Scientist: A lone tyrosine sits among the leucines and isoleucines of this site's helices, with polar loops nearby. The target is the DNA-binding TFAR19-related protein (PDCD5) from the TACK group, and the binder is a nanobody, numbered sequentially along its chain.

The target sequence is: MSYPNSDDENNISQEKNSELKAQKEQMLKQLLSPDARSRLNNIRMVKPDLANLVETYLVNLAAQGKMSGQISDEQLKQILLSIQQPKRDFKINRV

The starting nanobody is: EVQLVESGGGLVQAGGSLRLSCAASGRGFAPLAMGWFRQAPGKERTFVARIFWIAGRTYYADSVKGRFTISRDNAKNTVYLQMNSLKPEDTAIYYCAAKGLLSSSELYDYWGQGTQVTVSS

Predicted structure:
């Protein structure tokens, strides 16, 4: 079932939101190296929408079983550059 | 492990349209970006278009802006290239490329085998 909108009471909805937030935070703690988590937390203080995009993307990938390790600080920087500098390209392998 | 498969190429007259598809498959593939490159006979492979997975931001080579549109289907790990107003100079093998999220290199990590697009005058 998708998100349950039927018959929710205020207490049930608040309890569900607290559990979902705790699950998200626990998953992010496992998905990010300490340095990467520190960087993302600093970004949240200044650009919360950017931080939310990254966190949602990582959590969704983990829930789909597409993550097989922690995101390092260097990998987080690559993710942030991909959002902020779309003209920047990646190199191709040429001899 | 990860495979990119292009489709949708073919022969078309100038002014016509084609839509290319590139499906990514493989265990544990998490794209950061996917895009299209092309290579005309005797020439170097050149950039065409790119889409970033997180924000959906797109970027195009100047030669195709306004004519080509890149899009994606997140659930299928698939990118599309809609090519309109095709010109003979668009004739090339079109390659799909992908950059994985977990790769630390600055290289595109995966490449397809290519699909031929031929635009006749």
């Amino acid at each position: 079932m998708s998100y349950p909108n039927s018959d929710d009471e205020n207490n049930i909805s608040q309890e569900k939101n607290s559990e979902l937030k705790a699950q998200k935070e626990q998953m992010l703690k496992q998905l990010l190296s300490p340095d990467a988590r520190s960087r993302l937390n600093n970004i949240r203080m200044v650009k919360p929408d950017l931080a939310n995009l990254v966190e949602t993307y990582l959590v969704n990938l983990a829930a789909q079983g597409k993550m097989s390790g922690q995101i390092s600080d260097e990998q987080l920087k690559q993710i942030l550059l991909s959002i902020q500098q779309p003209k920047r390209d990646f190199k191709i392998n040429r001899v | 492990e990860v495979q990119l498969v292009e489709s949708g190429g073919g022969l078309v007259q100038a002014g016509g349209s084609l839509r290319l598809s590139c499906a990514a498959s493989g265990r544990g593939f998490a794209p950061l970006a996917m895009g299209w490159f092309r290579q005309a006979p005797g020439k170097e492979r050149t950039f065409v278009a790119r889409i970033f997975w997180i924000a959906g931001r797109t970027y195009y080579a100047d030669s195709v802006k306004g004519r080509f549109t890149i899009s994606r289907d997140n659930a299928k790990n698939t990118v599309y290239l809609q090519m309109n107003s095709l010109k003979p100079e668009d004739t090339a093998i079109y390659y799909c490329a992908a950059k994985g999220l977990l790769s630390s290199s600055e290289l595109y990590d995966y490449w397809g085998q290519g699909t031929q697009v031929t635009v006749s005058s």

Colleague: Every structure and binding outcome here is computed, not measured. Each variant is compared with the incumbent, the best design so far.

Scientist: Does Y to F at position 108, in the nanobody's CDR3, reduce binding?

Colleague: Yes, predicted binding falls. The substitution removes a hydroxyl, but neither design has a reliable pose, so contacts cannot explain the result. Y108 stays.

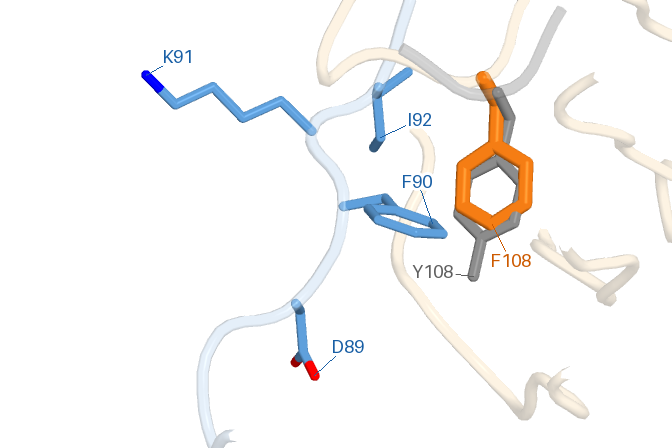
Y to F at position 108 near target D89, F90, K91 and I92, with the old side chain gray, the new one orange and target residues blue. Here and below, any dashes link polar atoms that lie close in one sampled model; the description keeps to bonds found in a majority of the models.

Scientist: Will A to V at position 55, in CDR2, let the binder engage more strongly?

Colleague: Yes, more strongly in the prediction. A credible pose emerges, with V55 resting against target I83. The larger, branched side chain probably covers that hydrophobic surface better than alanine can. This becomes the incumbent.

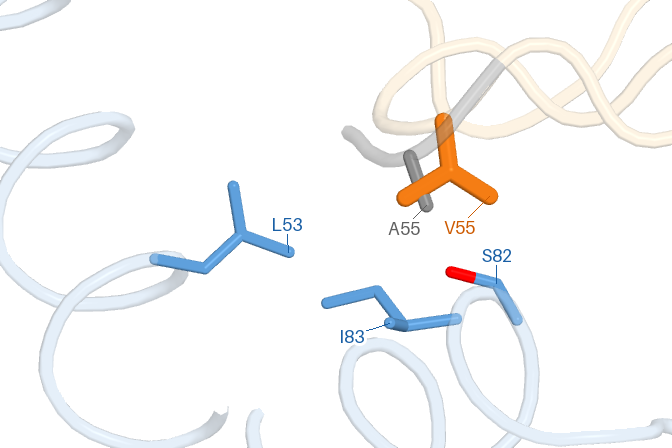
A to V at position 55, with target L53, S82 and I83.

Scientist: In what direction, if any, would S to D at position 104, in CDR3, move binding?

Colleague: Predicted binding stays about put. The aspartate keeps serine's backbone hydrogen bond to target Q78 and adds a bond to target Q75, while binder S105 loses its backbone bond to Q78. Gain and loss may cancel, and S104 remains.

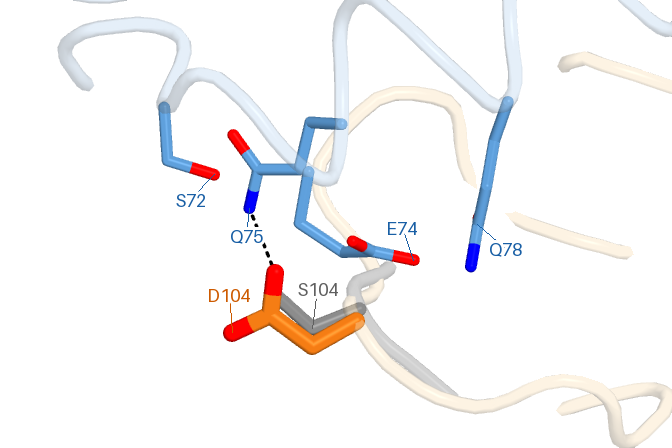
S to D at position 104, with target S72, E74, Q75 and Q78.

Scientist: Does I to V at position 54, in CDR2, make the binder less effective?

Colleague: Yes, it is predicted to bind less well. Isoleucine lies against target L53, Y57 and I83, and the shorter valine no longer reaches L53. Other contacts rearrange too, with binder K99 and S105 losing hydrogen bonds to target Q78. Valine seems to underfill this hydrophobic patch, so I54 stays.

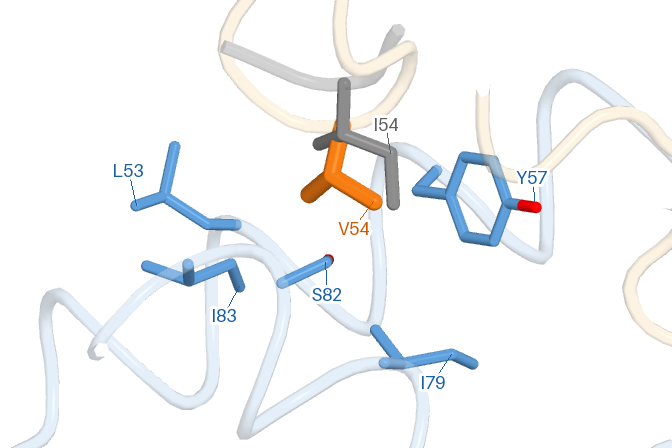
I to V at position 54, with target L53, Y57, I79, S82 and I83.

Scientist: Does V to S at position 55 weaken or strengthen binding?

Colleague: It greatly weakens predicted binding. Valine leans on target I83, whereas serine leaves the complex without a dependable pose. Since alanine gives none either, this position appears to need some nonpolar bulk. V55 is kept.

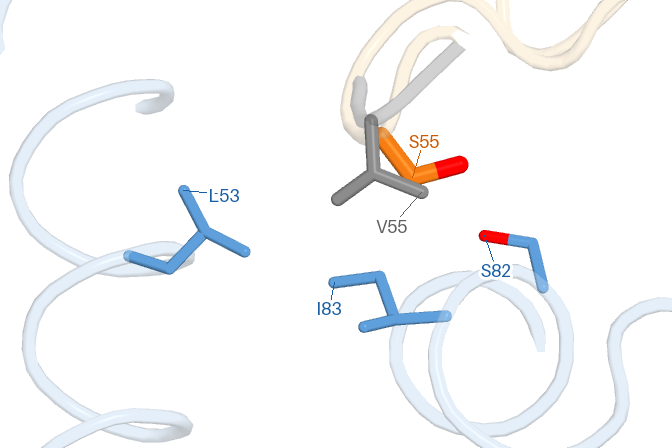
V to S at position 55, with target L53, S82 and I83.

Scientist: Does E to S at position 106, in CDR3, weaken the interaction?

Colleague: No, the modelled interaction is essentially unaffected. Glutamate has a salt bridge and a backbone hydrogen bond with target K91, while serine pairs its backbone with target V95. Binder Y108 also loses its contacts with target D89 and K91. This end of the target may accept several arrangements. The incumbent stands.

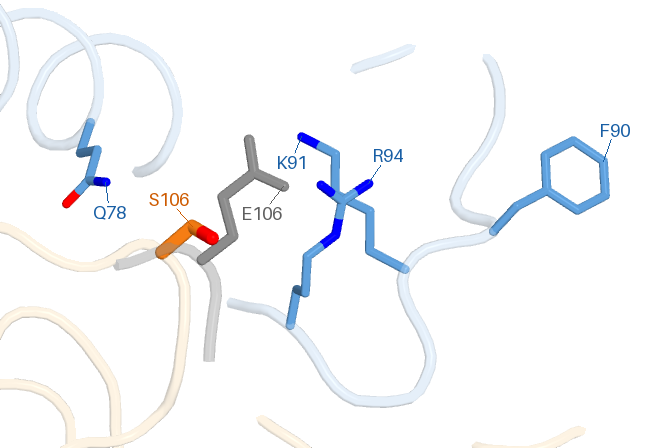
E to S at position 106, with target Q78, F90, K91 and R94.

Scientist: Does Y to R at position 108 reduce binding?

Colleague: Yes, predicted binding drops sharply. The tyrosine hydrogen-bonds to target D89, lies against D89 and F90, and pairs its backbone with K91. With arginine, no trustworthy pose remains. Phenylalanine also fares worse, so both ring and hydroxyl may matter, though perhaps not through these contacts, which the previous variant largely sheds at no evident cost. Y108 stays.

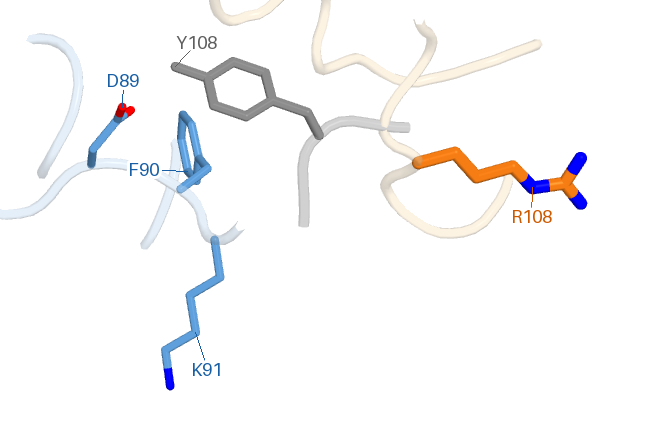
Y to R at position 108, overlaid on the earlier design's pose, with target D89, F90 and K91.

Scientist: Will Y to R at position 59, in CDR2, let the binder engage more strongly?

Colleague: Yes, the model favors it. Tyrosine's hydrogen bond to the backbone of target P86 disappears, and arginine finds no consistent partner. The binder's E106 salt bridge to target K91 and Y108 hydrogen bond to target D89 go too. The contacts do not explain the gain, but R59 is carried forward.

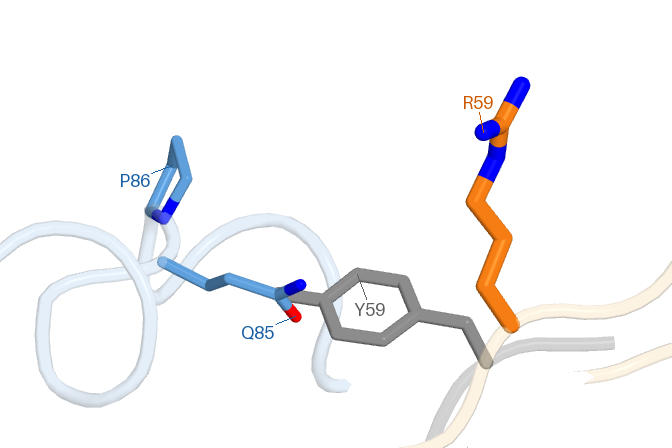
Y to R at position 59, with target Q85 and P86.

Scientist: Which way, if any, would R to L at position 50, in CDR2, move binding?

Colleague: Far downward, by prediction. The arginine has no stable target contact, and leucine gains one with target F90, but binder K99 and S105 lose their hydrogen bonds to target Q78. The new packing may draw the binder into a poorer arrangement. R50 is retained.

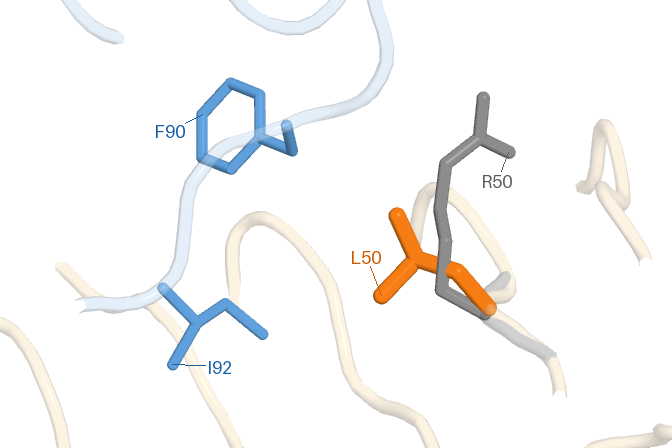
R to L at position 50, with the old binder overlaid on the new pose beside target F90 and I92.

Scientist: Does F to L at position 29, in CDR1, render the binder less effective?

Colleague: Yes, less effective in the model. Either residue only grazes target K66, but binder L32 loses its packing against target S82. The ring may help shape CDR1, an indirect role the contacts cannot confirm. F29 stays.

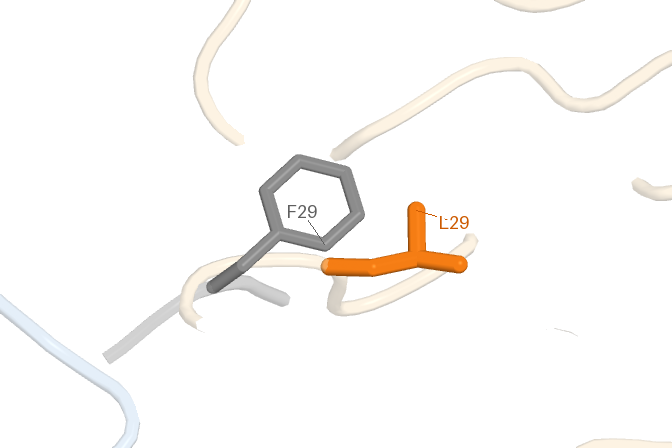
F to L at position 29, with no target residue near enough to draw.

Scientist: Does F to L at position 52, in CDR2, weaken or strengthen binding?

Colleague: It weakens predicted binding. Both side chains meet target S82. With leucine, binder P31 and L32 gain contact with target Y57, while binder K99 and S105 lose their bonds to target Q78. A flat ring may seat the binder better here, and F52 remains.

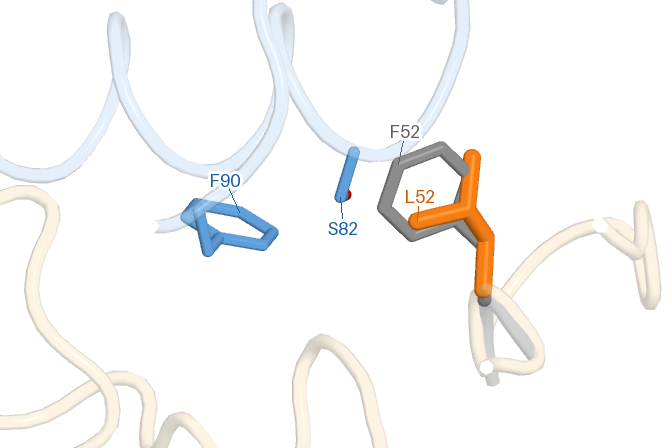
F to L at position 52, with the old binder overlaid on the new pose beside target S82 and F90.

Scientist: Does S to K at position 103, in CDR3, weaken the interaction?

Colleague: Yes, the computed interaction weakens. Serine brushes target Q75 and Q78, and lysine brushes only Q78. Binder L102 loses its backbone hydrogen bond to Q75, despite new contacts around target Y57. The long, charged side chain may displace the loop, so S103 is kept.

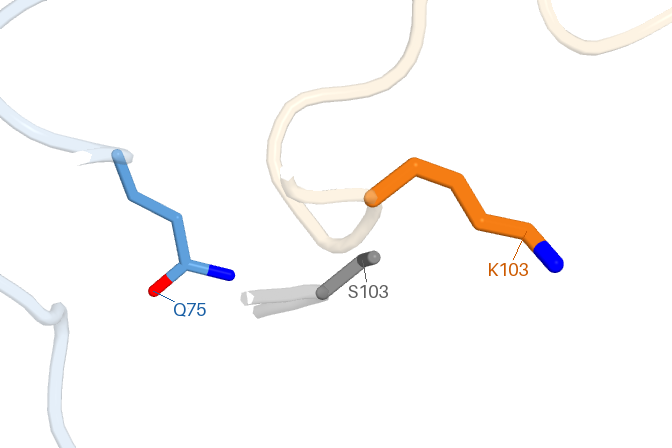
S to K at position 103, with target Q75.

Scientist: Does L to K at position 101, in CDR3, reduce binding?

Colleague: Yes, the predicted loss is large. Leucine nestles among target L58, M67, I71 and I79, and the lysine variant has no convincing pose. Burying a charge among those nonpolar side chains is probably too costly. L101 stays.

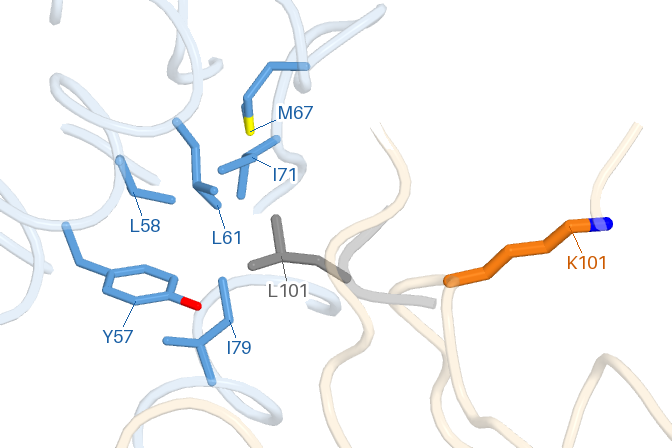
L to K at position 101, overlaid on the earlier design's pose, with target Y57, L58, L61, M67, I71 and I79.

Scientist: Will I to Y at position 54 let the binder engage more strongly?

Colleague: No, far less strongly in the prediction. Isoleucine fits against target Y57 and I83, but with tyrosine the pose becomes uncertain. Taken with valine's result, this suggests a snug space that valine underfills and tyrosine crowds. I54 remains.

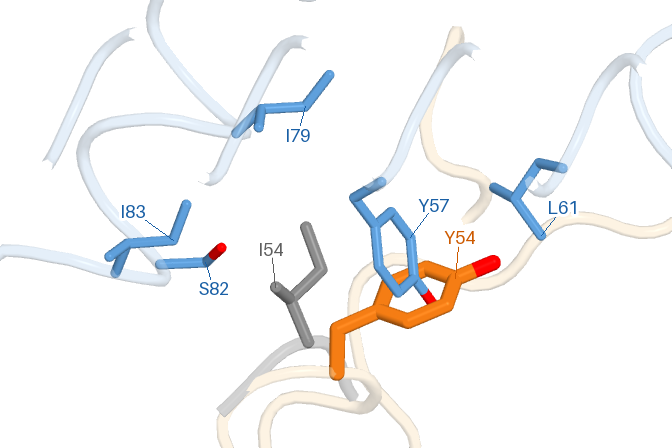
I to Y at position 54, overlaid on the earlier design's pose, with target Y57, L61, I79, S82 and I83.

Scientist: In what direction, if any, would L to Q at position 102, in CDR3, move binding?

Colleague: Predicted binding moves upward. Leucine touches target S68 and G69. Glutamine lies along target M67, S68, I71 and Q75, keeps the backbone hydrogen bond to Q75 and adds a bond to the backbone of S68. A close approach between the negative charges of binder E106 and target E74 also disappears. An amide likely suits this loop's exposed backbone, which leucine's side chain cannot hydrogen-bond to. This is the new incumbent.

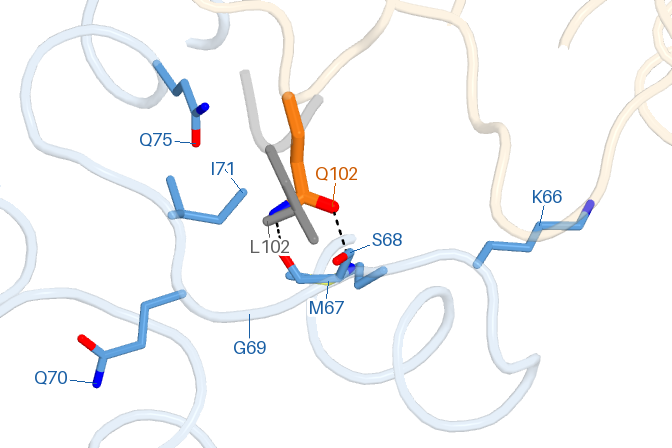
L to Q at position 102, with target M67, S68, G69, I71 and Q75.

Scientist: Do F to Y at position 52 and W to M at position 53, together in CDR2, make the binder less effective?

Colleague: No, it is predicted to bind better. Tyrosine keeps phenylalanine's packing on target S82 and F90 but leaves P86. Methionine, like tryptophan, only skims target Y57. Binder G28 and R57 gain hydrogen bonds to the backbone of target G65 and Q84, respectively, while some contacts with target F90 and K91 go. Neither substitution is tested alone, so neither can claim the gain. Both are carried forward.

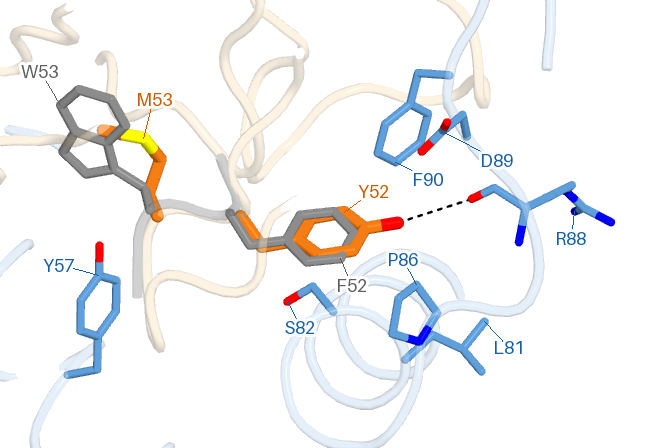
F to Y at position 52 and W to M at position 53, with target Y57, S82, P86, D89 and F90.

Scientist: Which design comes out best overall?

Colleague: That one, which combines Y52, M53, V55, R59 and Q102. It has a confident modelled interface and is predicted to bind far better than the start.

Its sequence is: EVQLVESGGGLVQAGGSLRLSCAASGRGFAPLAMGWFRQAPGKERTFVARIYMIVGRTRYADSVKGRFTISRDNAKNTVYLQMNSLKPEDTAIYYCAAKGLQSSSELYDYWGQGTQVTVSS

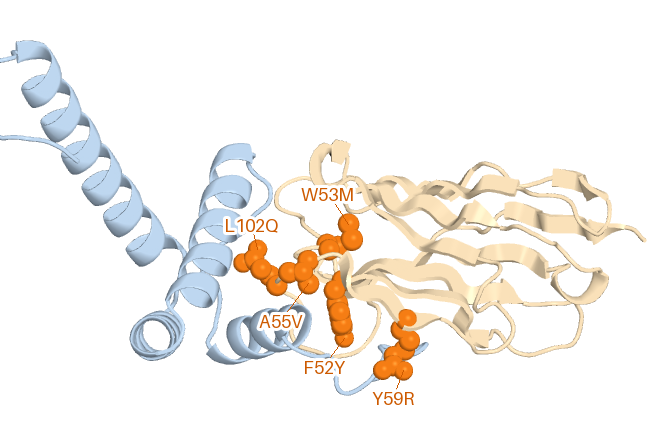
The final complex, with the target pale blue, the binder pale orange and side chains that differ from the start as orange spheres.

Scientist: So what does this target want from a binder?

Colleague: The predictions favor a closely fitted hydrophobic center. In the final model, binder I54 covers target L53, Y57 and I83, binder V55 also meets I83, and binder L101 lies against target Y57 and I79. Medium-sized aliphatic side chains suit these positions. Beside them, binder L32 rests on target Q78, I79 and S82, and an aromatic residue at binder position 52 meets target S82 and F90.

Around that center, they favor polar partners. The backbone of binder G28, F29 and A30 pairs with target G65 and K66, and the binder's Q102 bonds to the backbone of target S68 and Q70. Binder R57 reaches the backbone of target I83 and Q84, while binder R50 and R59 end up forming salt bridges with target D89.

Binder positions 104 and 106 tolerate the substitutions tried. The predictions disfavor a smaller or much bulkier residue at 54, a small one at 55, lysine at 101 or 103, leucine at 29, 50 or 52, and replacing Y108 with phenylalanine or arginine.